Fitting a helical minibinder to a Campylobacter DUF2018 protein

How does a binder cover oily side chains when charged and polar groups lie right beside them? This site on the DUF2018 domain-containing protein from Campylobacter mixes methionine, leucine, isoleucine and tryptophan with amides and many acids. Shielding the first kind from water is generally favorable, while burying the second without a partner is costly.

Target sequence: MDLQIQKCIDLLNRYKDELTYEQYKQNLSIIGNSAIEGMYLDEEDIFDLIRIDRGEDSEDIMNEKLRAWGVK

Starting binder, 83 residues: SREELLEEIRRLVEEFREKRRIARRIAEEELEEVEEEYRERGSEEEAEEGKERVRLAYTYVALALLLSYLYRIRRVVKRIAAQ

A model of the two together, with the target as the first chain:
Amino acid sequence: MDLQIQKCIDLLNRYKDELTYEQYKQNLSIIGNSAIEGMYLDEEDIFDLIRIDRGEDSEDIMNEKLRAWGVK
Amino acid sequence: SREELLEEIRRLVEEFREKRRIARRIAEEELEEVEEEYRERGSEEEAEEGKERVRLAYTYVALALLLSYLYRIRRVVKRIAAQ
């Protein structure tokens, strides 16, 4: 198993009690499917998953990333 | 050129926003359909279960859209930094 994938799963597991079973399954699926497609998520991506699970707007997250990259 | 890469980022952001808008509208319409279907039957539990399934499906779509577009945009940002 790739160490980065395991780090993502370990980080997600730290927040398992804050998620419903279905939210947790979806996040695991996204981690795994992303890796199959060659997209290896990092710790920031895991926090973004949890933020959306908590009900944050994905557009707000996108705007934050754009500001951090100096694009806007 | 830097300008071409910046324009590519703007295009990707607009695609993300449009797809997000469409997905949200579809989810909202599905929630209304669930509510309408079960209102006449008086089954509050079935209505809530149906709405929860719609919300879960929308959450998955929102996650997938965000990560997919972040990945693509990040690659363009890296190309700008390399110039």
């Amino acid at each position: 198993m790739d160490l980065q994938i395991q780090k993502c799963i370990d980080l997600l597991n730290r927040y398992k009690d804050e998620l419903t079973y279905e939210q947790y399954k979806q996040n695991l699926s996204i981690i795994g499917n992303s890796a199959i497609e060659g997209m290896y998520l990092d710790e920031e991506d895991i926090f973004d998953l949890i933020r959306i699970d908590r009900g944050e707007d994905s557009e707000d997250i996108m705007n934050e990333k754009l500001r951090a990259w100096g694009v806007k | 050129s830097r300008e071409e890469l910046l324009e590519e980022i703007r295009r990707l952001v607009e695609e993300f926003r449009e797809k997000r808008r469409i997905a949200r509208r579809i989810a909202e319409e599905e929630l209304e359909e669930v509510e309408e279907e079960y209102r006449e039957r008086g089954s509050e539990e079935e209505a809530e279960e149906g709405k929860e399934r719609v919300r879960l499906a929308y959450t998955y779509v929102a996650l997938a859209l965000l990560l997919s577009y972040l990945y693509r945009i990040r690659r363009v940002v890296k190309r700008i930094a390399a110039q």

The binder's first helix lies along the target from Asp57 to Val71, using positions 9 to 20. Its second helix uses positions 56 to 77 to reach from the target's Glu22, across Ile30 and Leu49, to Trp69.

Nothing here is measured in a lab: the structures are predicted, and each effect is judged by computation. A script picks replacements in the binder, and each design is made from and compared with the incumbent, the best so far. Replacements carry forward only when a design becomes the incumbent.

Problem: Binder Arg20 forms salt bridges with target Asp57 and Glu59, Leu70 rests on target Met62, Lys65 and Trp69, and Val77 also meets that tryptophan. What do R20Q, L70Y and V77A do?

Solution: Computed binding goes down. Gln20 keeps only a hydrogen bond to target Ser58, Tyr70 loses Met62, and Ala77 still reaches Trp69. Uncompensated loss of charge pairing and a poorer fit at position 70 are both plausible causes.

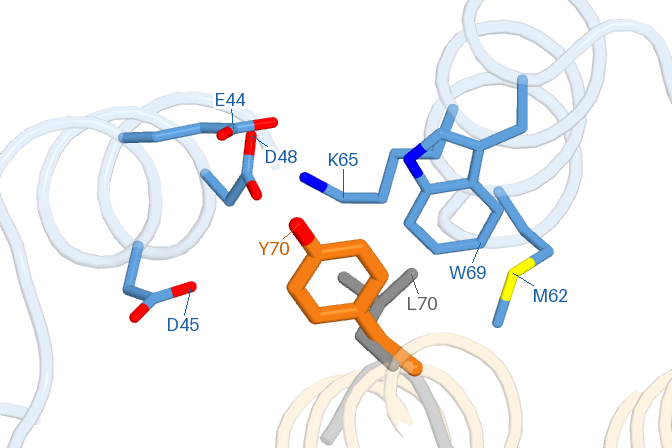
L70Y, with the old side chain gray and the new one orange, near target Met62, Lys65 and Trp69 in blue. Each close-up shows one of several predicted models, with close polar atoms joined by dashes; the text goes by what most predictions agree on, which may be fewer bonds.

Problem: Binder Arg17 pairs with target Glu59 and hydrogen-bonds to Asn63, while binder Tyr69 grazes Met62. How does a design with R17K and Y69W fare?

Solution: It lowers computed binding. Lys17 retains the salt bridge but loses Asn63 and sits near the target's positive Lys72, while the new tryptophan remains marginal. Lysine may be unable to match arginine's reach and multiple hydrogen-bond donors.

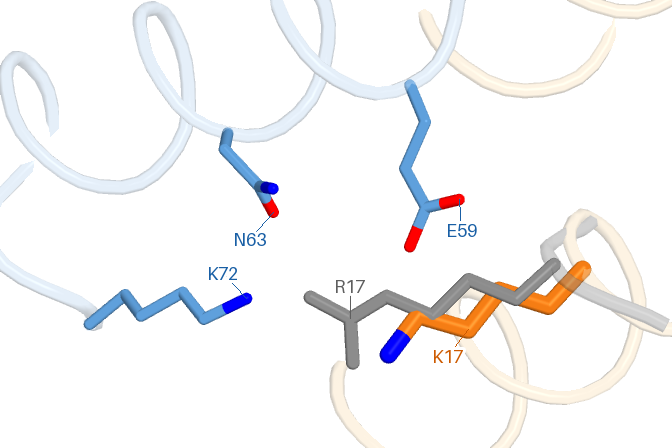
R17K beside target Glu59, Asn63 and Lys72.

Problem: Binder Leu56 lies against target Glu22 and Gln26, and Leu70 against Met62, Lys65 and Trp69. What follows from L56I and L70D?

Solution: Computed binding falls steeply. Ile56 keeps only Glu22. Asp70 gains a salt bridge to Lys65 but abandons Met62 and Trp69 and lies close to target Asp45 and Asp48. One charge pair probably cannot repay the repulsion and lost hydrophobic contact.

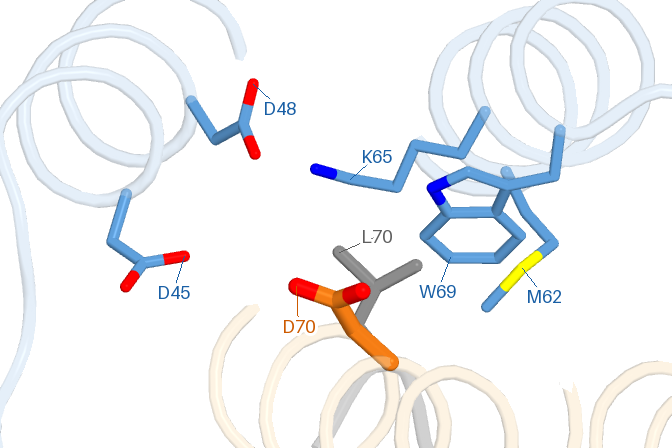
L70D among target Asp45, Asp48, Met62, Lys65 and Trp69.

Problem: Binder Arg20 pairs with target Asp57 and Glu59, while Arg74 pairs with Asp45 and leans on Trp69. Where do R20Y and R74E lead?

Solution: Computed binding goes far down. The binder cannot be placed reliably, so its new contacts are unknown. Removing two positive charges and adding a negative one likely suits this acidic surface poorly.

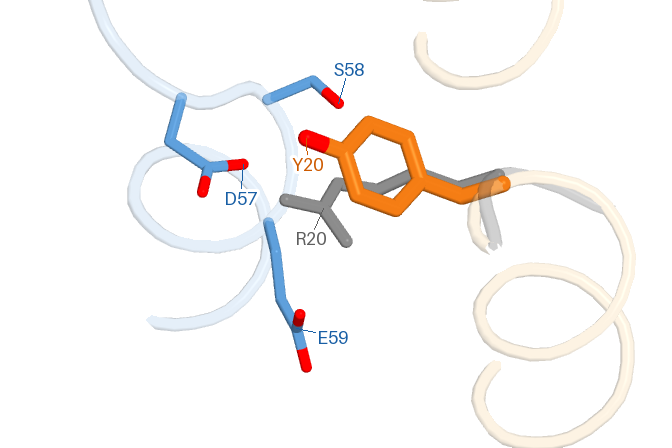
R20Y, laid onto the earlier design's pose, with target Asp57, Ser58 and Glu59.

Problem: Binder Ala27, in the first helix, has no consistent target partner, and Tyr60, in the second, covers target Gln26 and Ile30. What comes of A27M and Y60G?

Solution: Computed binding goes up, and this design becomes the incumbent. Met27 also lacks a steady partner, Gly60 only brushes the tyrosine's former neighbors, and binder Leu56 gains target Gln23. Removing the ring may let the helix settle better, though the contacts offer little explanation and neither replacement is tested alone.

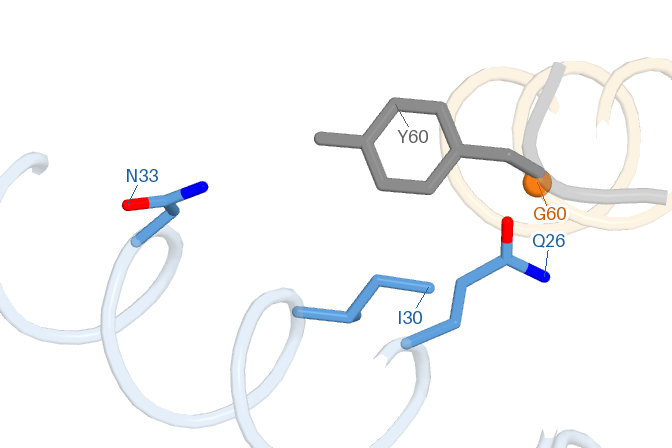
Y60G opposite target Gln26, Ile30 and Asn33.

Problem: Binder Phe16 covers target Ser58, Glu59 and Met62. On the second helix, Leu63 meets target Ile30, Leu49 and Ile52, and Leu67 meets Leu41, Asp45 and Leu49. What happens with F16V, L63F and L67F?

Solution: There is a large drop in computed binding. Val16 hardly reaches Met62, and although both new rings find partners, Phe63 loses Leu49 and Phe67 loses Leu41. Extra bulk on one helix apparently cannot make up for a gap on the other.

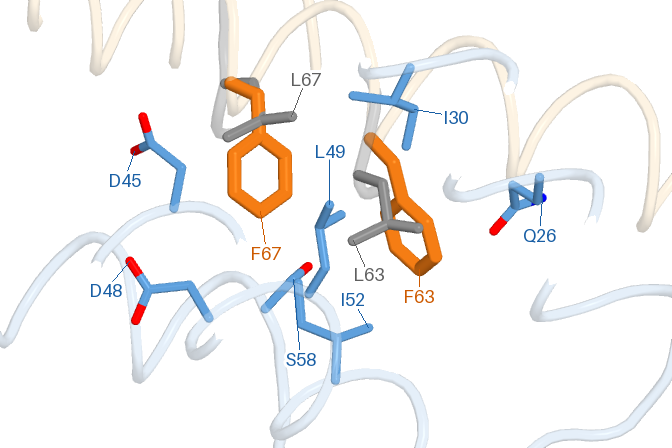
L67F and L63F with target residues including Ile30, Asp45, Leu49 and Ile52.

Problem: Binder Leu56 now contacts target Glu22, Gln23 and Gln26, and Arg74 still engages Asp45 and Trp69. How do L56F and R74P compare with the incumbent?

Solution: They send computed binding sharply down, leaving no trustworthy arrangement of the complex. Proline lacks the backbone hydrogen-bond donor that a helix relies on, so it is a likely culprit, but the phenylalanine cannot be cleared.

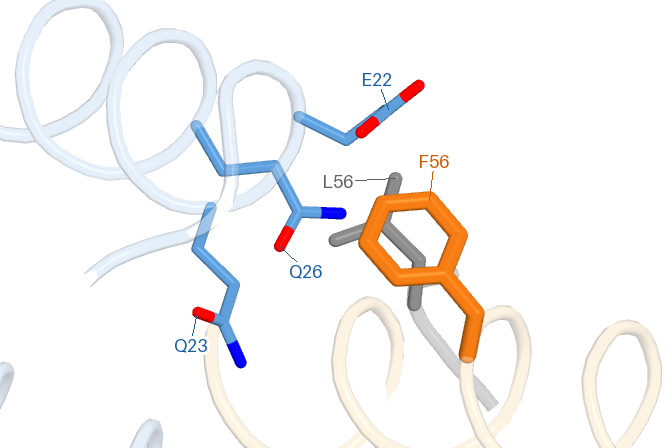
L56F with target Glu22, Gln23 and Gln26.

Problem: What if L56S and L70D make two binder leucines polar, the first resting on target Glu22, Gln23 and Gln26, the second on Met62, Lys65 and Trp69?

Solution: Computed binding plunges. Ser56 holds only a backbone hydrogen bond to Gln26. Asp70 again pairs with Lys65 while facing target Asp45 and Asp48. Two large losses sharing L70D suggest that an acid is unwelcome there.

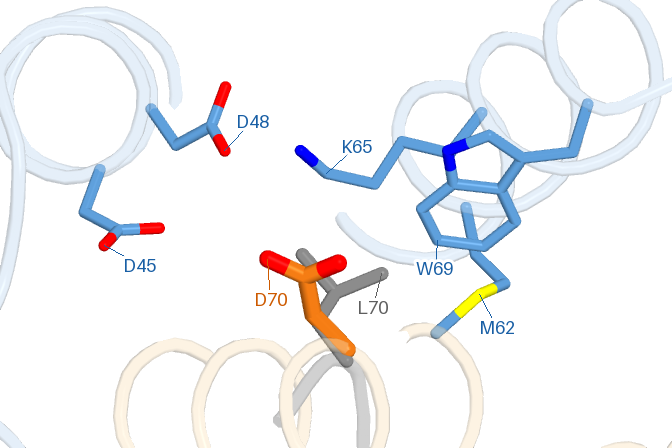
L70D near target Asp45, Asp48, Met62, Lys65 and Trp69.

Problem: Binder Leu63 sits on target Ile30, Leu49 and Ile52, and Tyr71 on Met39 in a target loop. What is the effect of L63Y and Y71E?

Solution: Computed binding holds about level, so the incumbent stays. Tyr63 keeps the leucine's partners, adds target Asp48 and hydrogen-bonds to the backbone of Asp45. Glu71 still touches Met39. Preserved packing may explain the tolerance, although opposing effects could cancel.

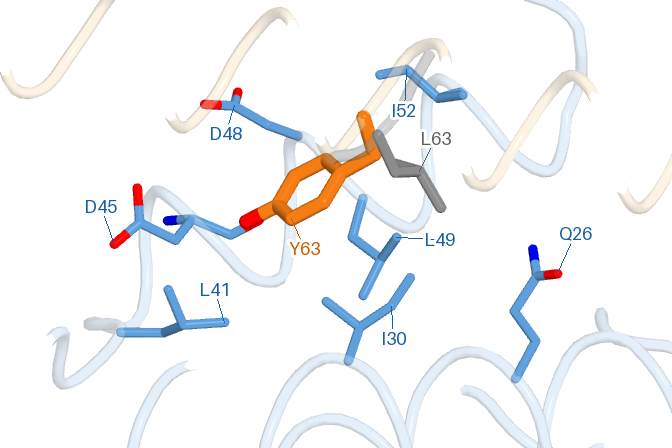
L63Y among target Ile30, Asp45, Asp48, Leu49 and Ile52.

Problem: Binder Ala62 just skims target Ile52 and Ser58, and Tyr71 rests on Met39. What do A62E and Y71H bring?

Solution: A rise in computed binding makes this the incumbent. Glu62 hydrogen-bonds to the side chain and backbone of Ser58, despite the target's nearby Asp57. His71 keeps Met39 and adds a hydrogen bond to target Asp45. Either set of new polar contacts could account for the gain.

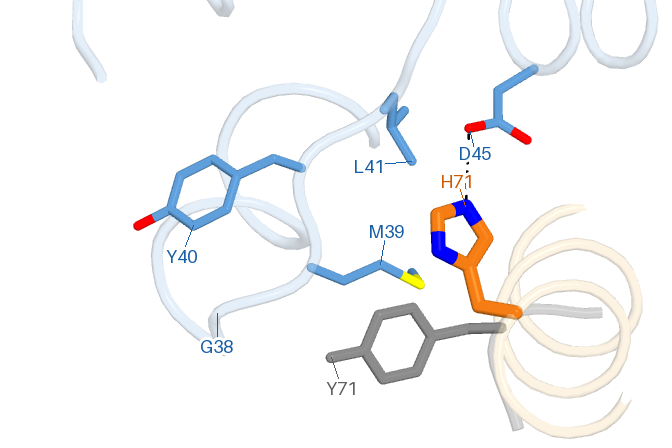
Y71H beside target Met39, Tyr40, Leu41 and Asp45.

Problem: Binder Phe16 now lies on target Ser58 and Met62, and Leu70 on Met62, Lys65 and Trp69. What results from moving the aromatic ring between them with F16V and L70F?

Solution: Computed binding goes down a long way. Val16 touches only Met62, Phe70 keeps the leucine's partners, and binder Glu62 loses its bond to the Ser58 backbone. F16V now features in two large losses, suggesting that position 16 needs bulk, though Phe70 may also fit badly.

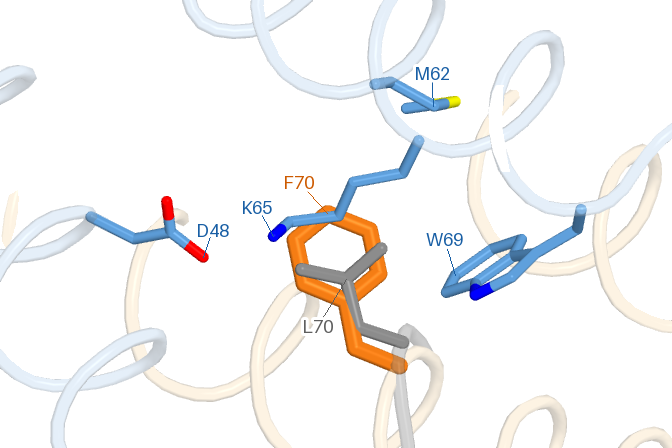
L70F with target Asp48, Met62, Lys65 and Trp69.

Problem: Binder Arg17 engages target Glu59 and Asn63 near the like-charged Lys72, and binder Glu62 bonds to Ser58 near the like-charged Asp57. How do R17Q and E62R turn out?

Solution: The pair takes computed binding down. Gln17 touches Glu59 with no salt bridge or bond to Asn63, and Arg62 exchanges Ser58 for the backbone of target Glu56. Together, the lost interactions seem to outweigh any relief from repulsion.

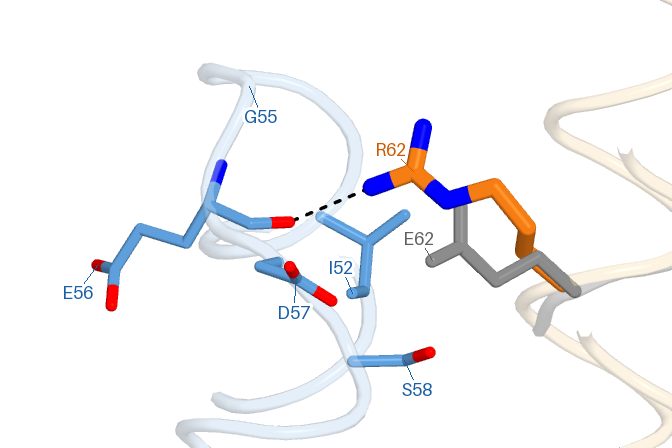
E62R near target Glu56, Asp57 and Ser58.

Problem: Binder Val13 touches target Leu66, binder Leu63 touches Ile30, Leu49 and Ile52, and His71 touches Met39 and Asp45. What do three phenylalanines, V13F, L63F and H71F, do?

Solution: Computed binding is essentially unchanged. Phe13 spreads onto target Glu59, Met62 and Asn63, and Phe63 adds Leu41, Asp45 and Asp48. However, hydrogen bonds from binder positions 17, 60 and 71 disappear, perhaps offsetting the broader packing.

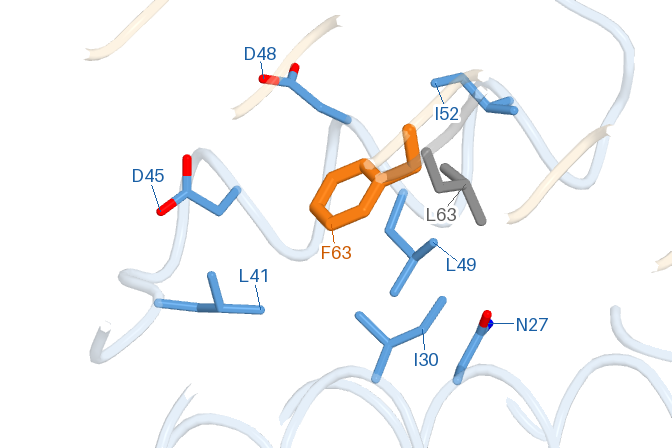
L63F among target Ile30, Leu41, Asp45, Asp48, Leu49 and Ile52.

Problem: With binder Leu56 against target Glu22, Gln23 and Gln26, and His71 against Met39 and Asp45, what happens under L56N and H71W?

Solution: Computed binding declines. Asn56 retains just the backbone bond to Gln26, and Trp71 just the contact with Met39. The combined losses, or tryptophan's size beside the loop, may be responsible.

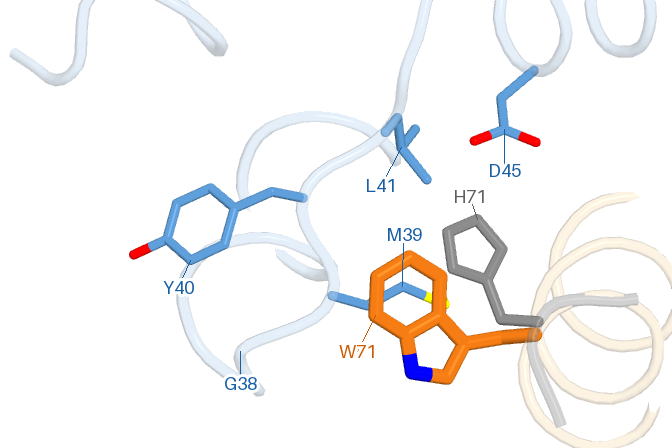
H71W next to target Met39, Tyr40, Leu41 and Asp45.

Problem: Binder Arg20 pairs with target Asp57 and Glu59, Glu62 bonds to Ser58, and Leu63 covers Ile30, Leu49 and Ile52. Where do R20I, E62Y and L63K leave the design?

Solution: Computed binding goes up, and all three replacements enter the incumbent. Lys63 keeps the leucine's partners while adding hydrogen bonds to target Gln26 and Asn27 and a salt bridge to Asp53. Ile20 rests on Glu59, binder Arg24 takes over Asp57, and Tyr62 only grazes Ser58. Lysine plausibly suits this spot because its carbon chain covers the oily patch while its charged tip reaches the polar rim, but its contribution is not isolated.

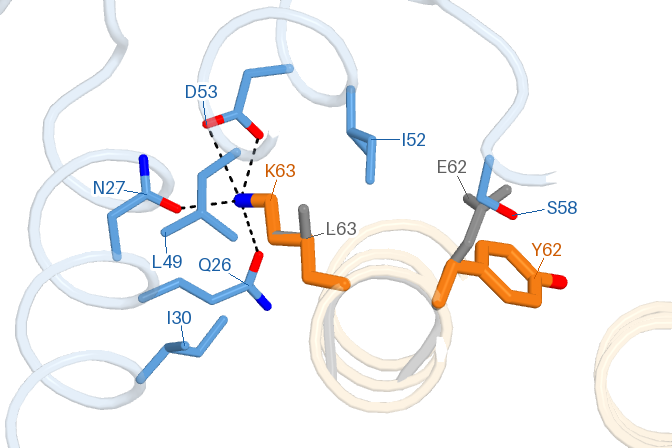
L63K and E62Y with target Gln26, Asn27, Ile30, Leu49, Ile52, Asp53 and Ser58.

Problem: Binder Leu6 scarcely reaches target Val71, and Ile73 lies on Met62 and Trp69. What comes of L6M and I73L?

Solution: Computed binding stays about where it is. Met6 settles against Val71 and Leu73 keeps both partners, while binder Leu70 loses Trp69. These similar hydrophobic side chains seem to redistribute contact without improving it.

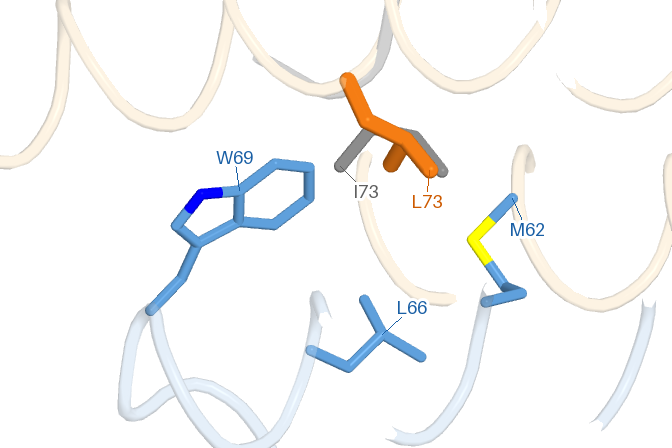
I73L against target Met62, Leu66 and Trp69.

Problem: Binder Lys63 spans the oily patch to target Gln26, Asn27 and Asp53, and Arg74 now pairs with Asp42 while touching Trp69. What follows from K63M and R74H?

Solution: No clear shift in computed binding appears. Both salt bridges vanish, but Met63 covers Gln26, Ile30, Leu49 and Ile52, and His74 stays on Trp69. Binder Leu56 and Gly60 gain contacts around Gln26, which may compensate.

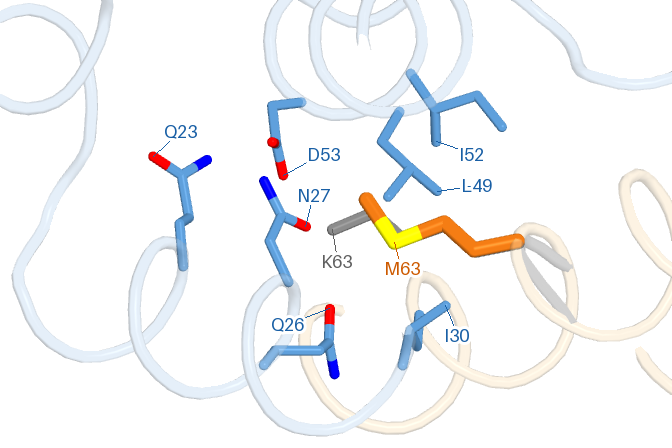
K63M near target Gln26, Asn27, Ile30, Leu49, Ile52 and Asp53.

Problem: Binder Leu56 touches target Glu22 and has a backbone hydrogen bond with Gln26, while Ser68 brushes Met39. How do L56E and S68L fare?

Solution: They leave computed binding roughly steady. Glu56 loses Glu22 but keeps the backbone bond, and Leu68 remains at the margin. Neither side chain appears to carry much of this incumbent's interface.

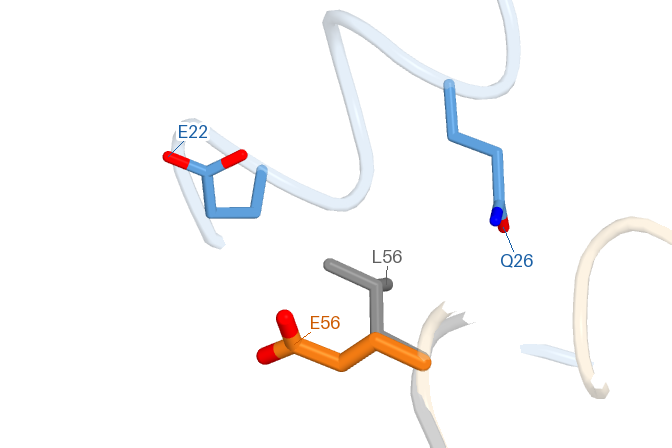
L56E beside target Glu22 and Gln26.

Problem: Binder Leu67 meets target Leu41, Asp45 and Leu49, Leu70 meets Met62, Lys65 and Trp69, and His71 meets Met39 and Asp45. What is the effect of L67V, L70F and H71L?

Solution: Computed binding goes down. Val67 trades Asp45 for target Ile30, Phe70 loses Met62, and Leu71 keeps only Met39. Looser contact around Asp45 and Met62 is a reasonable explanation, though the three effects cannot be separated.

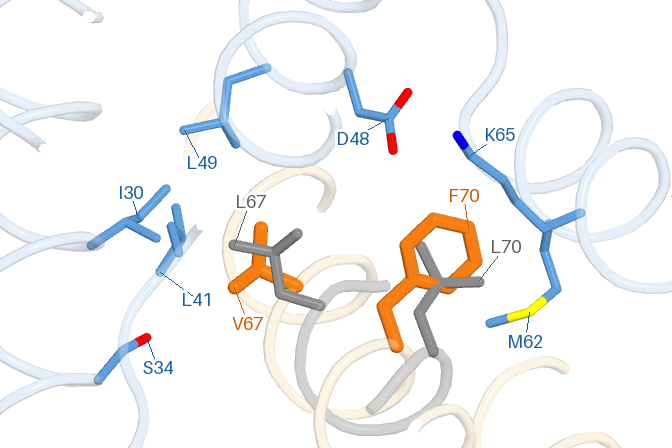
L70F and L67V with target residues including Ile30, Leu41, Leu49, Met62 and Lys65.

The best design overall carries R20I, A27M, Y60G, A62Y (by way of glutamate), L63K and Y71H. Its computed binding is far above that of the start, and its interface is predicted with confidence.

Final binder: SREELLEEIRRLVEEFREKIRIARRIMEEELEEVEEEYRERGSEEEAEEGKERVRLAYTGVYKALLLSYLHRIRRVVKRIAAQ

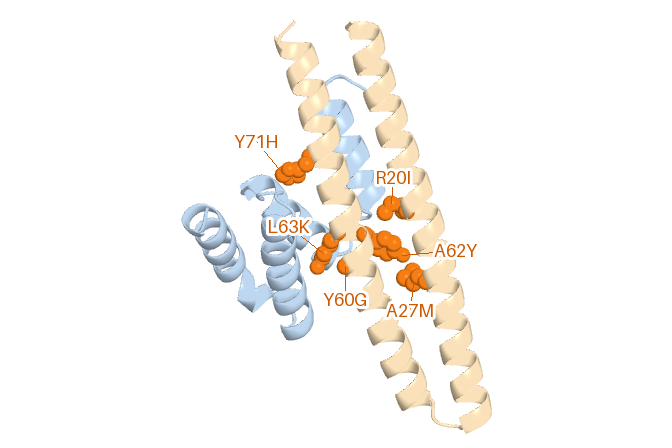
The whole final complex, with the target pale blue, the binder pale orange and side chains that differ from the start as orange spheres.

What does this target want from a binder? Every design combines replacements, so the answer is an inference. The predictions favor hydrophobic cover for target Met62 and Trp69, supplied by binder Phe16, Leu66, Leu70, Ile73 and Val77, with binder Leu67 against target Leu41 and Leu49. The strongest cases are for a large ring at position 16 and leucine at 70, since every design that alters either has lower computed binding.

Around that core, the predictions favor arginine at 17 near target Asn63, a positive partner such as Arg24 for target Asp57 and Glu59, and histidine at 71 for target Asp45, although that hydrogen bond is not indispensable. Position 63 needs enough hydrocarbon to cover target Ile30, Leu49 and Ile52. Lysine adds polar contacts there, but a design with methionine does about as well. Glycine at 60 accompanies a gain, and position 56 can do without leucine in at least one setting.

The predictions argue against shrinking position 16, placing an acid or an aromatic ring at 70, resizing Leu67, and putting glutamate or proline at 74. They also show that more contacts need not mean higher computed binding.